The target was the amidohydrolase-related domain-containing protein, a bacterial protein; the binder was a nanobody. Residues are numbered sequentially along each chain, not by an antibody scheme.

Target sequence: MWKTAGDLGLIIELHIGSEYAAEASELASKYSEFTVLVDHMSEAKYGSGPEYCDVIRMSELENVYMKLSGLNHYADDAPFFESVAPFSRWVADAFGADRVVWGSGDPAIVDVHLEHWSEADRAKVKGDNLQKLLKF

Starting binder sequence: QVQLQESGGGLVQAGGSLRLSCAASGSISSIPLMGWYRQAPGKEREFVAAITRGGSAQYADSVKGRFTISRDNAKNTVYLQMNSLKPEDTAVYYCAVFSAGKTFTDYWGQGTQVTVSS

Backbone model:
């Protein structure tokens, strides 16, 4: 599933499942002048298998950003979804502090999931990266 | 093409340790992820562990705290240190390389037998 943000934004936001990661990566590679923002850690099914691998593979493209969001799609241990933290850390570490954005909800969740990152790097995820993308 | 060479399997008594290695060679432009899977007789292949280029690892619940995955990016080699082995760990262990680039391609080793006796 593809959404185009338009020329003025130069950002394409994708709400796709991880089964489409290869196609998304081909298009992101072809359109390297756009930033591609993927929602909800690409909706990978929680557990093991190629879905995790496909999410990690997208991180090799410098114009692909990952939205740390949709944690309730992965588990039901609100409010912090600590059971998802190993996956979210794995995804965040693969993309790096400059290419992960927080999607919604209490940003304290970022402090729980990315406790191994510096405060400065967590601030990037909490807002600074999205602010730069939107040229605020 | 990527070729995978696994080593380190064998027979060990329960409570013992083994270290598996897998070296990847060939036309390797990008290896974001390397990992280990296993298949016991009569069961489906299951995830054991995987590790990113940056060293971030994920484990199956059944092996957490006992197994440690690591990689040497300069050698394109992934390792699995298996401690406190149990008879339930008996399986063929497969190295996997998940490449990126223009197309996603999965490479699998031939497998190495790990047998844990009681």
């Amino acid at each position: 599933m593809w959404k185009t943000a338009g020329d003025l934004g130069l950002i394409i936001e994708l709400h796709i499942g991880s089964e489409y990661a290869a196609e998304a990566s081909e298009l992101a590679s072809k359109y390297s002048e756009f930033t591609v923002l993927v929602d909800h850690m690409s909706e990978a099914k929680y557990g093991s298998g190629p879905e995790y691998c496909d999410v990690i593979r997208m991180s090799e493209l410098e114009n692909v950003y990952m939205k740390l969001s949709g944690l309730n799609h992965y588990a039901d241990d609100a409010p912090f979804f600590e059971s998802v933290a190993p996956f979210s850390r794995w995804v965040a570490d693969a993309f790096g502090a400059d290419r992960v954005v927080w999607g919604s909800g209490d940003p304290a969740i970022v402090d729980v999931h990315l406790e191994h990152w510096s405060e400065a790097d967590r601030a990037k995820v909490k807002g600074d990266n999205l602010q730069k993308l939107l040229k605020f | 093409q990527v070729q995978l060479q696994e080593s380190g399997g064998g027979l060990v008594q329960a409570g013992g340790s083994l270290r598996l290695s897998c070296a990847a060679s060939g036309s390797i432009s990008s290896i974001p992820l390397m990992g280990w899977y296993r298949q016991a007789p009569g069961k489906e292949r299951e995830f054991v562990a995987a590790i990113t280029r940056g060293g971030s690892a994920q484990y199956a619940d059944s092996v957490k705290g006992r197994f440690t995955i690591s990689r040497d990016n300069a050698k394109n080699t992934v390792y699995l240190q298996m401690n406190s082995l149990k008879p339930e760990d008996t399986a063929v262990y497969y190295c996997a390389v998940f490449s990126a680039g223009k197309t996603f391609t999965d490479y699998w080793g031939q497998g190495t037998q790990v047998t844990v006796s009681s």

Structures and outcomes alike were computed, not measured: every statement about binding rests on a model's prediction of the interface.

### Variant 1: F104I and D106S

The mutations F104I and D106S were made together in the starting binder, the first working design, and the variant was expected to be a weaker binder. Both positions lie in CDR3. Phe104 had packed against target residues Ala21, Ala22, Ser25, Asp54 and Arg57, while Asp106 had formed a salt bridge with target Arg57. The model gave no reliable placement for either new side chain, so their contacts are unknown. Serine carries no charge to pair with the arginine, and isoleucine is smaller than phenylalanine and not aromatic; either loss may have contributed, and the pair cannot be separated. The working design kept Phe104 and Asp106.

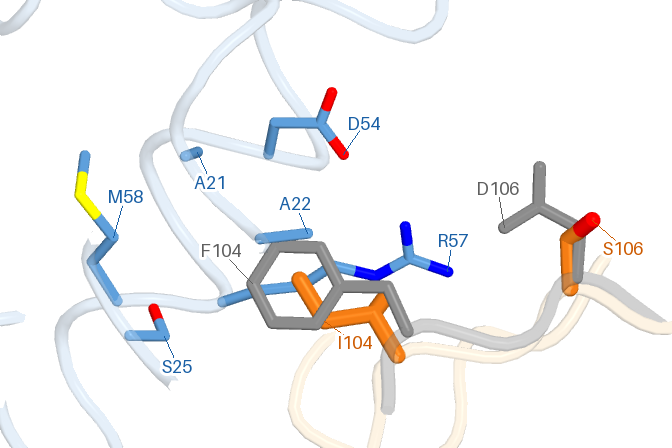
F104I and D106S laid onto the earlier design's pose, with the old side chains in gray, the new ones in orange and target residues, including Ala22, Asp54 and Arg57, in blue. Dashes in these pictures mark polar contacts in a single prediction; the text counts only contacts that most of the models share.

### Variant 2: P32F

The single mutation P32F, in CDR1, outperformed the working design in silico by a plain margin. Pro32 had packed on target Arg57 and Glu60. Phe32 kept both contacts and added target Ile56, and binder Lys102 now packed on target Ser29. There were losses too: binder Ser30 gave up its hydrogen bond to Glu60, and Ser56 its packing on Asp93. The larger aromatic side chain probably helped by covering more of the target's surface. P32F was carried forward.

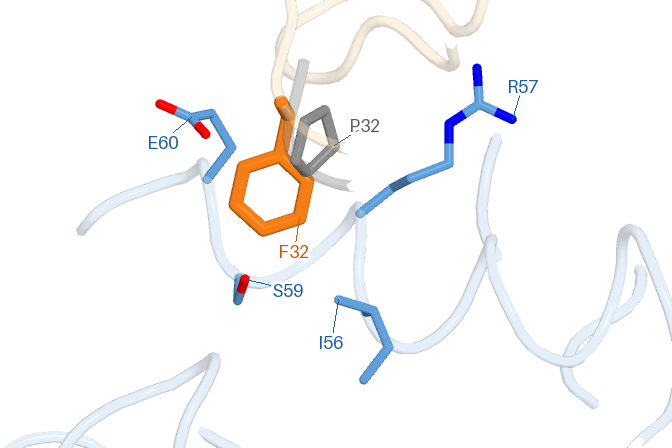
P32F beside target residues Ile56, Arg57, Ser59 and Glu60.

### Variant 3: Q58W, G101V and F104L

Q58W, in CDR2, was combined with G101V and F104L, both in CDR3, and the variant was expected to be a far weaker binder than the working design. Before the change, Gln58 hydrogen-bonded to target Tyr52 and packed on Tyr52 and Trp90. Gly101 made only slight contact with target Ser25, Arg57, Glu60 and Leu61, and Phe104 sat against Ala21, Ala22, Ser25, Asp54 and Arg57. None of the three replacements was placed with confidence. All three changed side-chain size, which may have disturbed the fit, but the prediction cannot say which mattered most. The working design was unchanged.

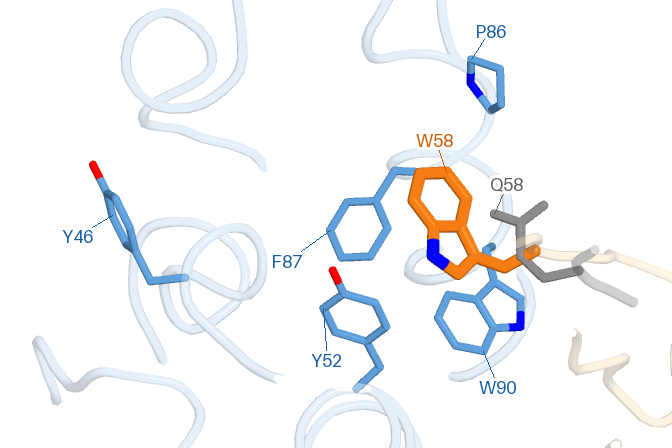
Q58W beside target residues Tyr46, Tyr52, Pro86, Phe87 and Trp90.

### Variant 4: Q58I and D106Y

Q58I and D106Y together were expected to hurt badly. In the working design, CDR2 residue Gln58 used its polar side chain to bond with target Tyr52 while also packing on Tyr52 and Trp90; CDR3 residue Asp106 held its salt bridge with target Arg57. Neither Ile58 nor Tyr106 had a dependable modelled position. Isoleucine cannot hydrogen-bond through its side chain and tyrosine lacks aspartate's negative charge, so lost polar pairing is a plausible cause, though not one that can be assigned to either mutation. Neither was kept.

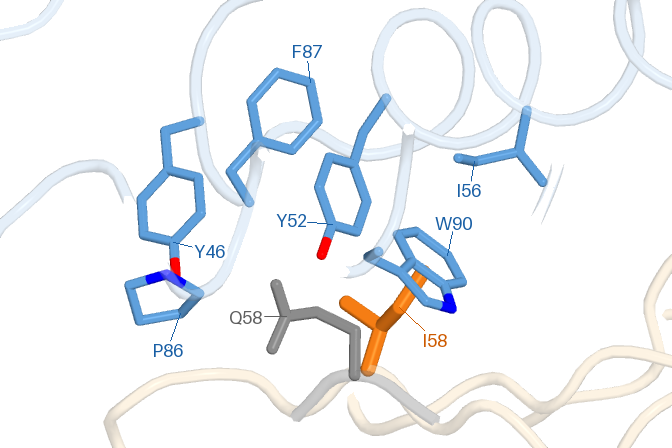
Q58I and D106Y laid onto the earlier design's pose, with target residues including Tyr52, Phe87 and Trp90.

### Variant 5: T52I

The mutation T52I, in CDR2, was expected to help, and by a large margin. Thr52 had packed on target Trp90; Ile52 packed instead on target Asp93 and Ala94. Nearby, binder Phe32 reached Ala94 but left Arg57, Phe47 packed on target Ser48, and Ser56 gained a hydrogen bond to Asp93. The gain came despite the loss of the salt bridge between binder Arg53 and target Glu60 and of Lys102's packing on Ser29. A larger, fully nonpolar side chain probably suited this spot better than threonine. T52I joined P32F in the working design.

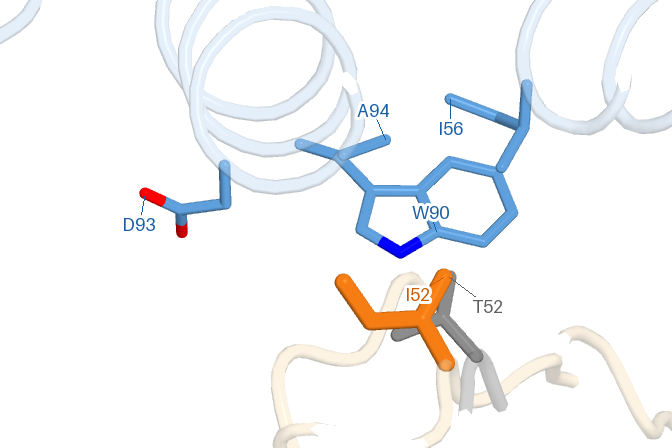
T52I beside target residues Ile56, Trp90, Asp93 and Ala94.

### Variant 6: I52F and S99H

With I52F in CDR2 and S99H in CDR3, the variant underperformed the working design in silico by a wide margin. Ile52 had been packing on target Asp93 and Ala94, and Ser99 had made a hydrogen bond to target Arg57 through its backbone. The model was not confident about where Phe52 or His99 would sit. Both new side chains are bulkier than those they replaced, so crowding is possible, but the two effects remain entangled. Ile52 and Ser99 stayed.

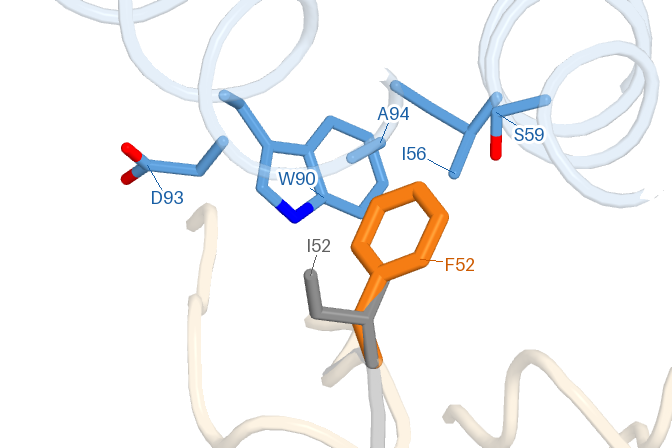
I52F and S99H laid onto the earlier design's pose, with target residues including Trp90, Asp93 and Ala94.

### Variant 7: S56Y

S56Y, a lone mutation in CDR2, was expected to yield a much weaker binder. Ser56 did several jobs at once: its backbone hydrogen-bonded to target Trp90, and the residue also hydrogen-bonded to and packed on target Asp93. No trustworthy position emerged for Tyr56. Since tyrosine also has a hydroxyl group, its far greater size is the likelier problem. Ser56 was retained.

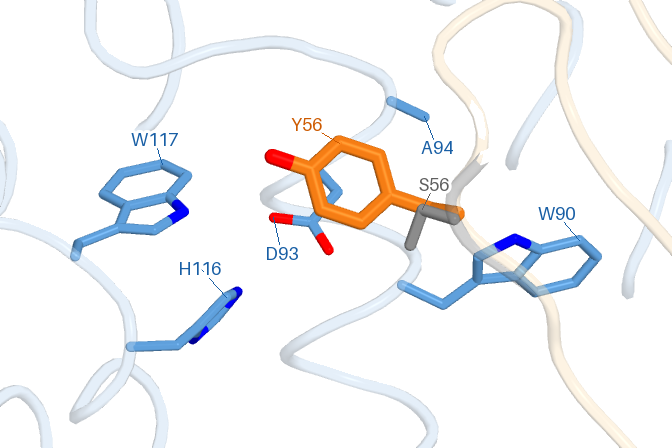
S56Y laid onto the earlier design's pose, with target residues including Trp90, Asp93 and His116.

### Variant 8: S99I and A100G

S99I and A100G, neighbors in CDR3, were tested together, and the variant was predicted to bind better than the working design. Residue 99 kept its backbone hydrogen bond to target Arg57 when serine became isoleucine. Residue 100 kept its backbone bond to target Glu60, but glycine lost alanine's packing on Arg57 and Glu60. Elsewhere, binder Gly101 formed a backbone-to-backbone hydrogen bond with Arg57, Tyr37 packed on target Pro50 and Lys102 returned to Ser29, while Thr105 lost its backbone bond to Arg57. These mixed changes do not clearly explain the gain, nor show which mutation drove it. Both were carried forward.

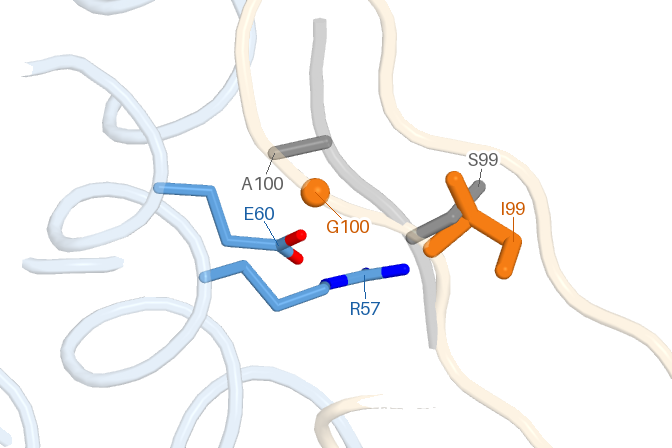
S99I and A100G beside target residues Arg57 and Glu60.

### Variant 9: S56E and D106H

The pair S56E, in CDR2, and D106H, in CDR3, was expected to hurt severely. Ser56 had bonded to target Trp90 through its backbone and contacted target Asp93; Asp106 had paired with target Arg57. Neither replacement was modelled with confidence. Glutamate would place a negative charge near negatively charged Asp93, and histidine would remove the one facing Arg57, so unfavorable electrostatics may have played a part. How much each mutation cost is unresolved, and both were dropped.

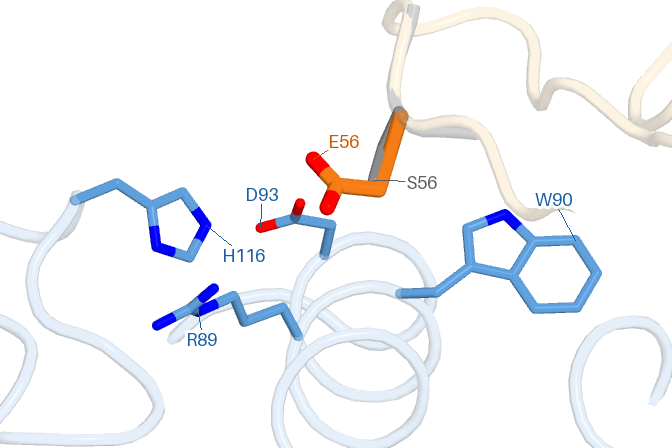
S56E and D106H laid onto the earlier design's pose, with target residues including Arg89, Trp90 and Asp93.

### Variant 10: Q58M, F98H and T105K

Q58M in CDR2, with F98H and T105K in CDR3, outperformed the working design in silico. Gln58 had hydrogen-bonded to target Tyr52 and packed on Tyr52, Phe87 and Trp90. Met58 gave up that bond but kept the packing and added target Pro86. His98 held the same neighbors as Phe98, target Cys53 and Arg57, and residue 105 touched Arg57 only lightly before and after. Binder Ile52 also gained contact with Trp90. Methionine's nonpolar side chain may suit this largely aromatic patch, but the benefit belongs to the trio as tested. All three mutations entered the working design.

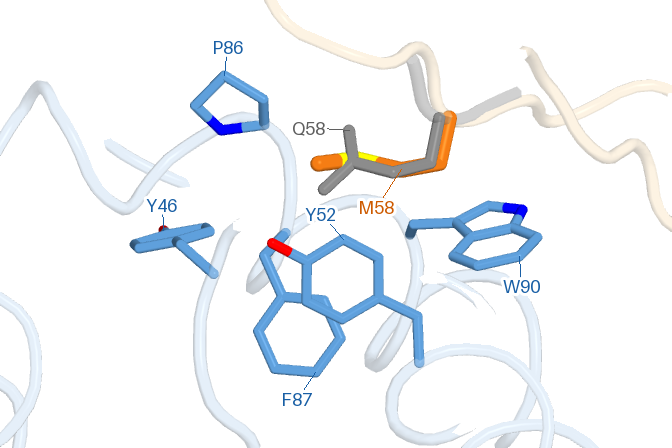
Q58M beside target residues Tyr46, Tyr52, Pro86, Phe87 and Trp90.

### Variant 11: S56A, K102L and D106R

S56A, K102L and D106R were combined, and the result was expected to be a far weaker binder. In CDR2, Ala56 preserved the backbone hydrogen bond to target Trp90 but lost the contacts with Asp93. In CDR3, Leu102 had little of Lys102's packing on target Ser29. Arg106 exchanged the salt bridge with target Arg57 for one with target Asp54, plus packing on Pro50 and a hydrogen bond to that residue's backbone. Placing a positive charge where Asp106 had faced Arg57 may have been costly despite the new contacts, but no single mutation can be blamed. The working design stood.

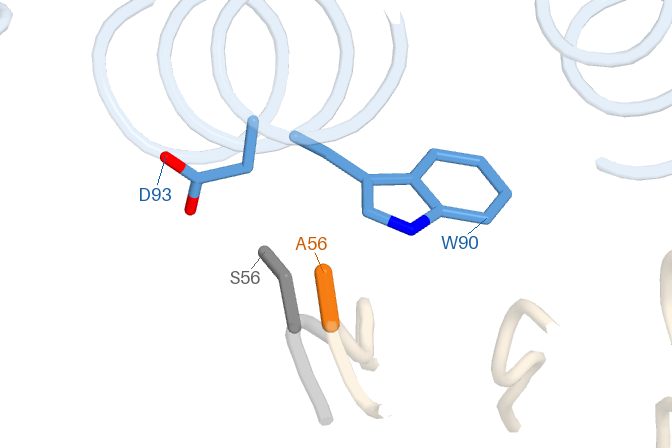
S56A beside target residues Trp90 and Asp93.

### Variant 12: L33F and K105R

L33F, in CDR1, and K105R, in CDR3, were made together, and the variant fell far behind the working design in silico. Yet the modelled contacts looked sound: Phe33 kept Leu33's packing on target Cys53, Ile56 and Trp90 and added Arg57, while Arg105, like Lys105, only grazed Arg57. The contacts therefore do not explain the drop. Leu33 and Lys105 were kept.

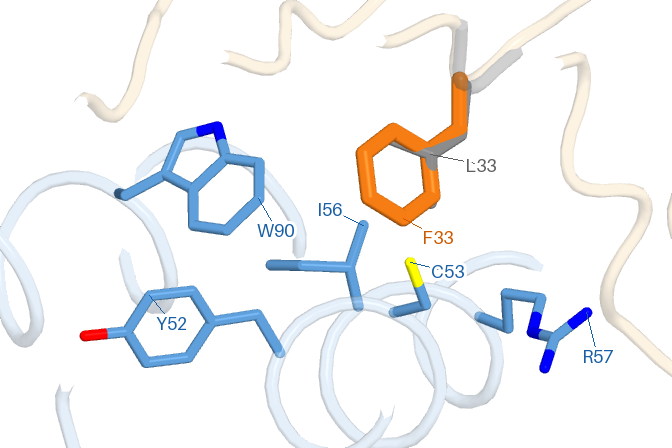
L33F beside target residues Tyr52, Cys53, Ile56, Arg57 and Trp90.

### Variant 13: I99V

I99V, alone in CDR3, was expected to bind about as well as the working design. Val99 maintained the backbone hydrogen bond to target Arg57, and binder Lys105 gained one to the same residue. Valine and isoleucine are both nonpolar and similar in size, which fits the near-identical prediction. With no advantage shown, Ile99 remained.

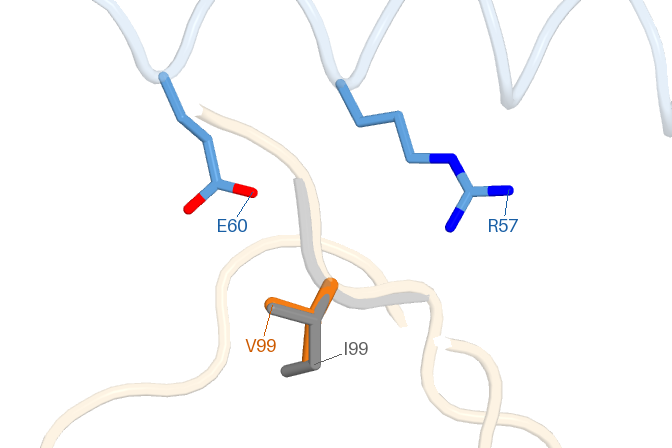
I99V beside target residues Arg57 and Glu60.

### Variant 14: F32I and I52P

F32I in CDR1 and I52P in CDR2 were predicted to weaken binding greatly when combined. Phe32 had packed on target Ile56, Glu60 and Ala94, and Ile52 on target Trp90, Asp93 and Ala94. Neither new residue was placed reliably. Both replacements are smaller than the originals, so lost coverage is a reasonable suspicion, though their shares cannot be divided. Phe32 and Ile52 stayed in place.

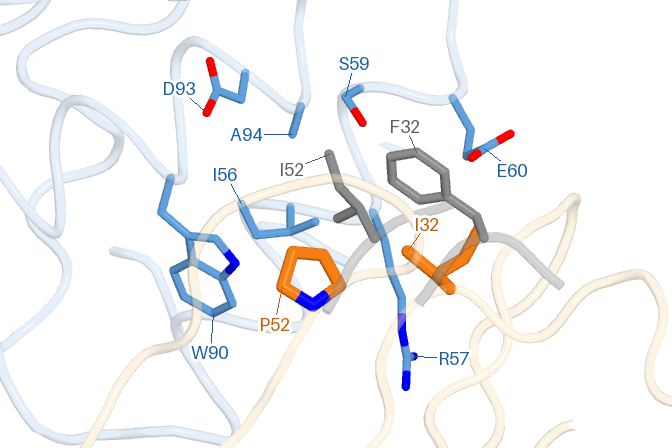
F32I and I52P beside target residues including Ile56, Glu60, Trp90 and Ala94.

### Variant 15: L33F

L33F was made alone, and it too was expected to be a far weaker binder than the working design. Phe33 again covered target Cys53, Ile56 and Trp90 and also reached Arg57, so the large predicted loss came without any lost contact at this position. The bulkier aromatic ring may fit poorly in a way the contacts do not reveal. This variant showed that L33F was enough by itself to cause a large predicted drop. Leu33 was retained.

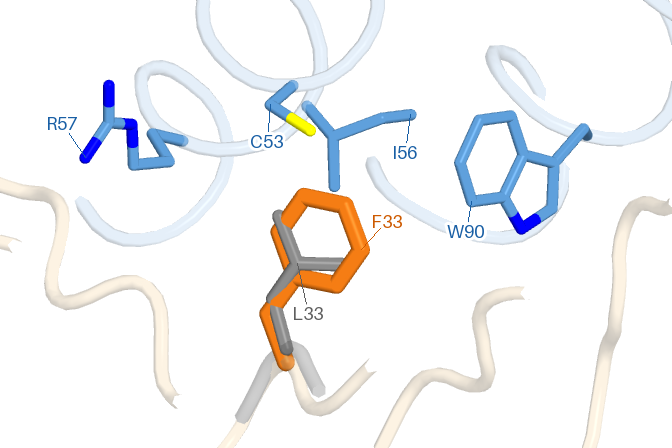
L33F beside target residues Cys53, Ile56, Arg57 and Trp90.

### Variant 16: K105D

K105D, a single CDR3 mutation, left predicted binding essentially unchanged. Lys105 had made only slight contact with target Arg57; Asp105 formed a backbone hydrogen bond to it. That extra bond brought no predicted benefit, and reversing the side chain's charge did no evident harm, which suggests the side chain matters little here. Lys105 was kept.

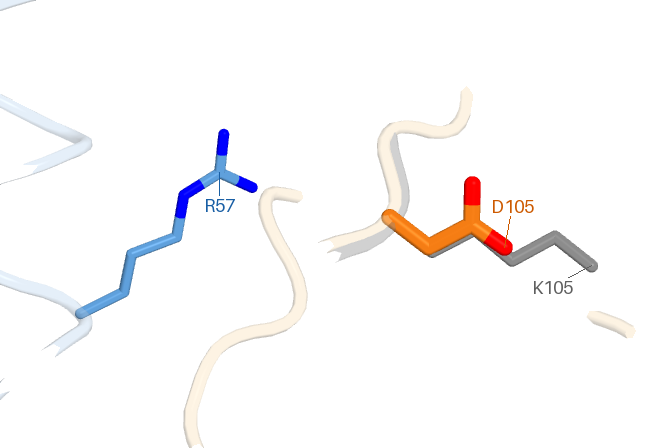
K105D beside target residue Arg57.

### Final design

The best design overall was the one from variant 10, carrying P32F, T52I, Q58M, F98H, S99I, A100G and T105K. It was predicted to be a far stronger binder than the starting design, with a confidently modelled interface.

Final binder sequence: QVQLQESGGGLVQAGGSLRLSCAASGSISSIFLMGWYRQAPGKEREFVAAIIRGGSAMYADSVKGRFTISRDNAKNTVYLQMNSLKPEDTAVYYCAVHIGGKTFKDYWGQGTQVTVSS

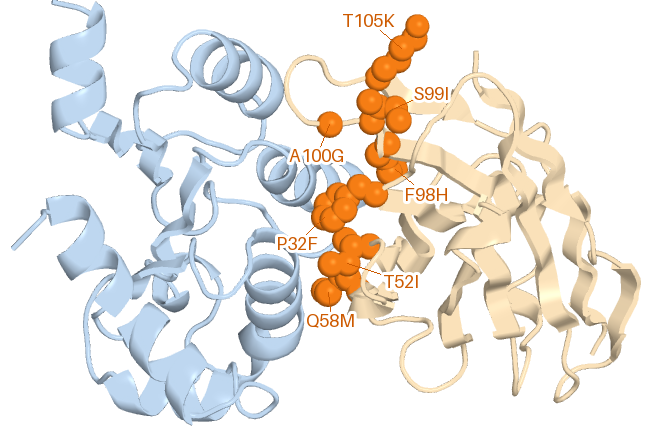
The whole final complex, with the target in pale blue, the binder in pale orange and the side chains that differ from the start shown as orange spheres.

### What this target wants from a binder

The predictions favor nonpolar side chains of the right size in CDR1 and CDR2. Phenylalanine at 32 and isoleucine at 52 have the clearest support, since each helped when introduced alone; together they cover target Ile56, Glu60, Trp90, Asp93 and Ala94. Position 33 favors leucine: phenylalanine was heavily penalized there even with every contact kept, so more contact is not always better.

Position 56 favors a small polar residue. Serine reaches both Trp90 and Asp93; tyrosine alone was strongly disfavored, and glutamate and alanine appeared only in combinations that fared badly. At position 58, methionine came with a gain, whereas tryptophan and isoleucine came with large losses, always alongside other mutations.

In CDR3, the predictions favor keeping Phe104 against the target's Ala21, Ala22 and Ser25, and a negative charge at 106 facing Arg57. Every replacement at these two positions accompanied a loss, though none was tested alone. Isoleucine or valine serves at 99, and glycine at 100 is supported only in company with Ile99. Position 105 tolerates lysine or aspartate and offers little to gain. Above all, the predictions advise against bulk at 33 and 56, and against giving up the negative charge opposite Arg57.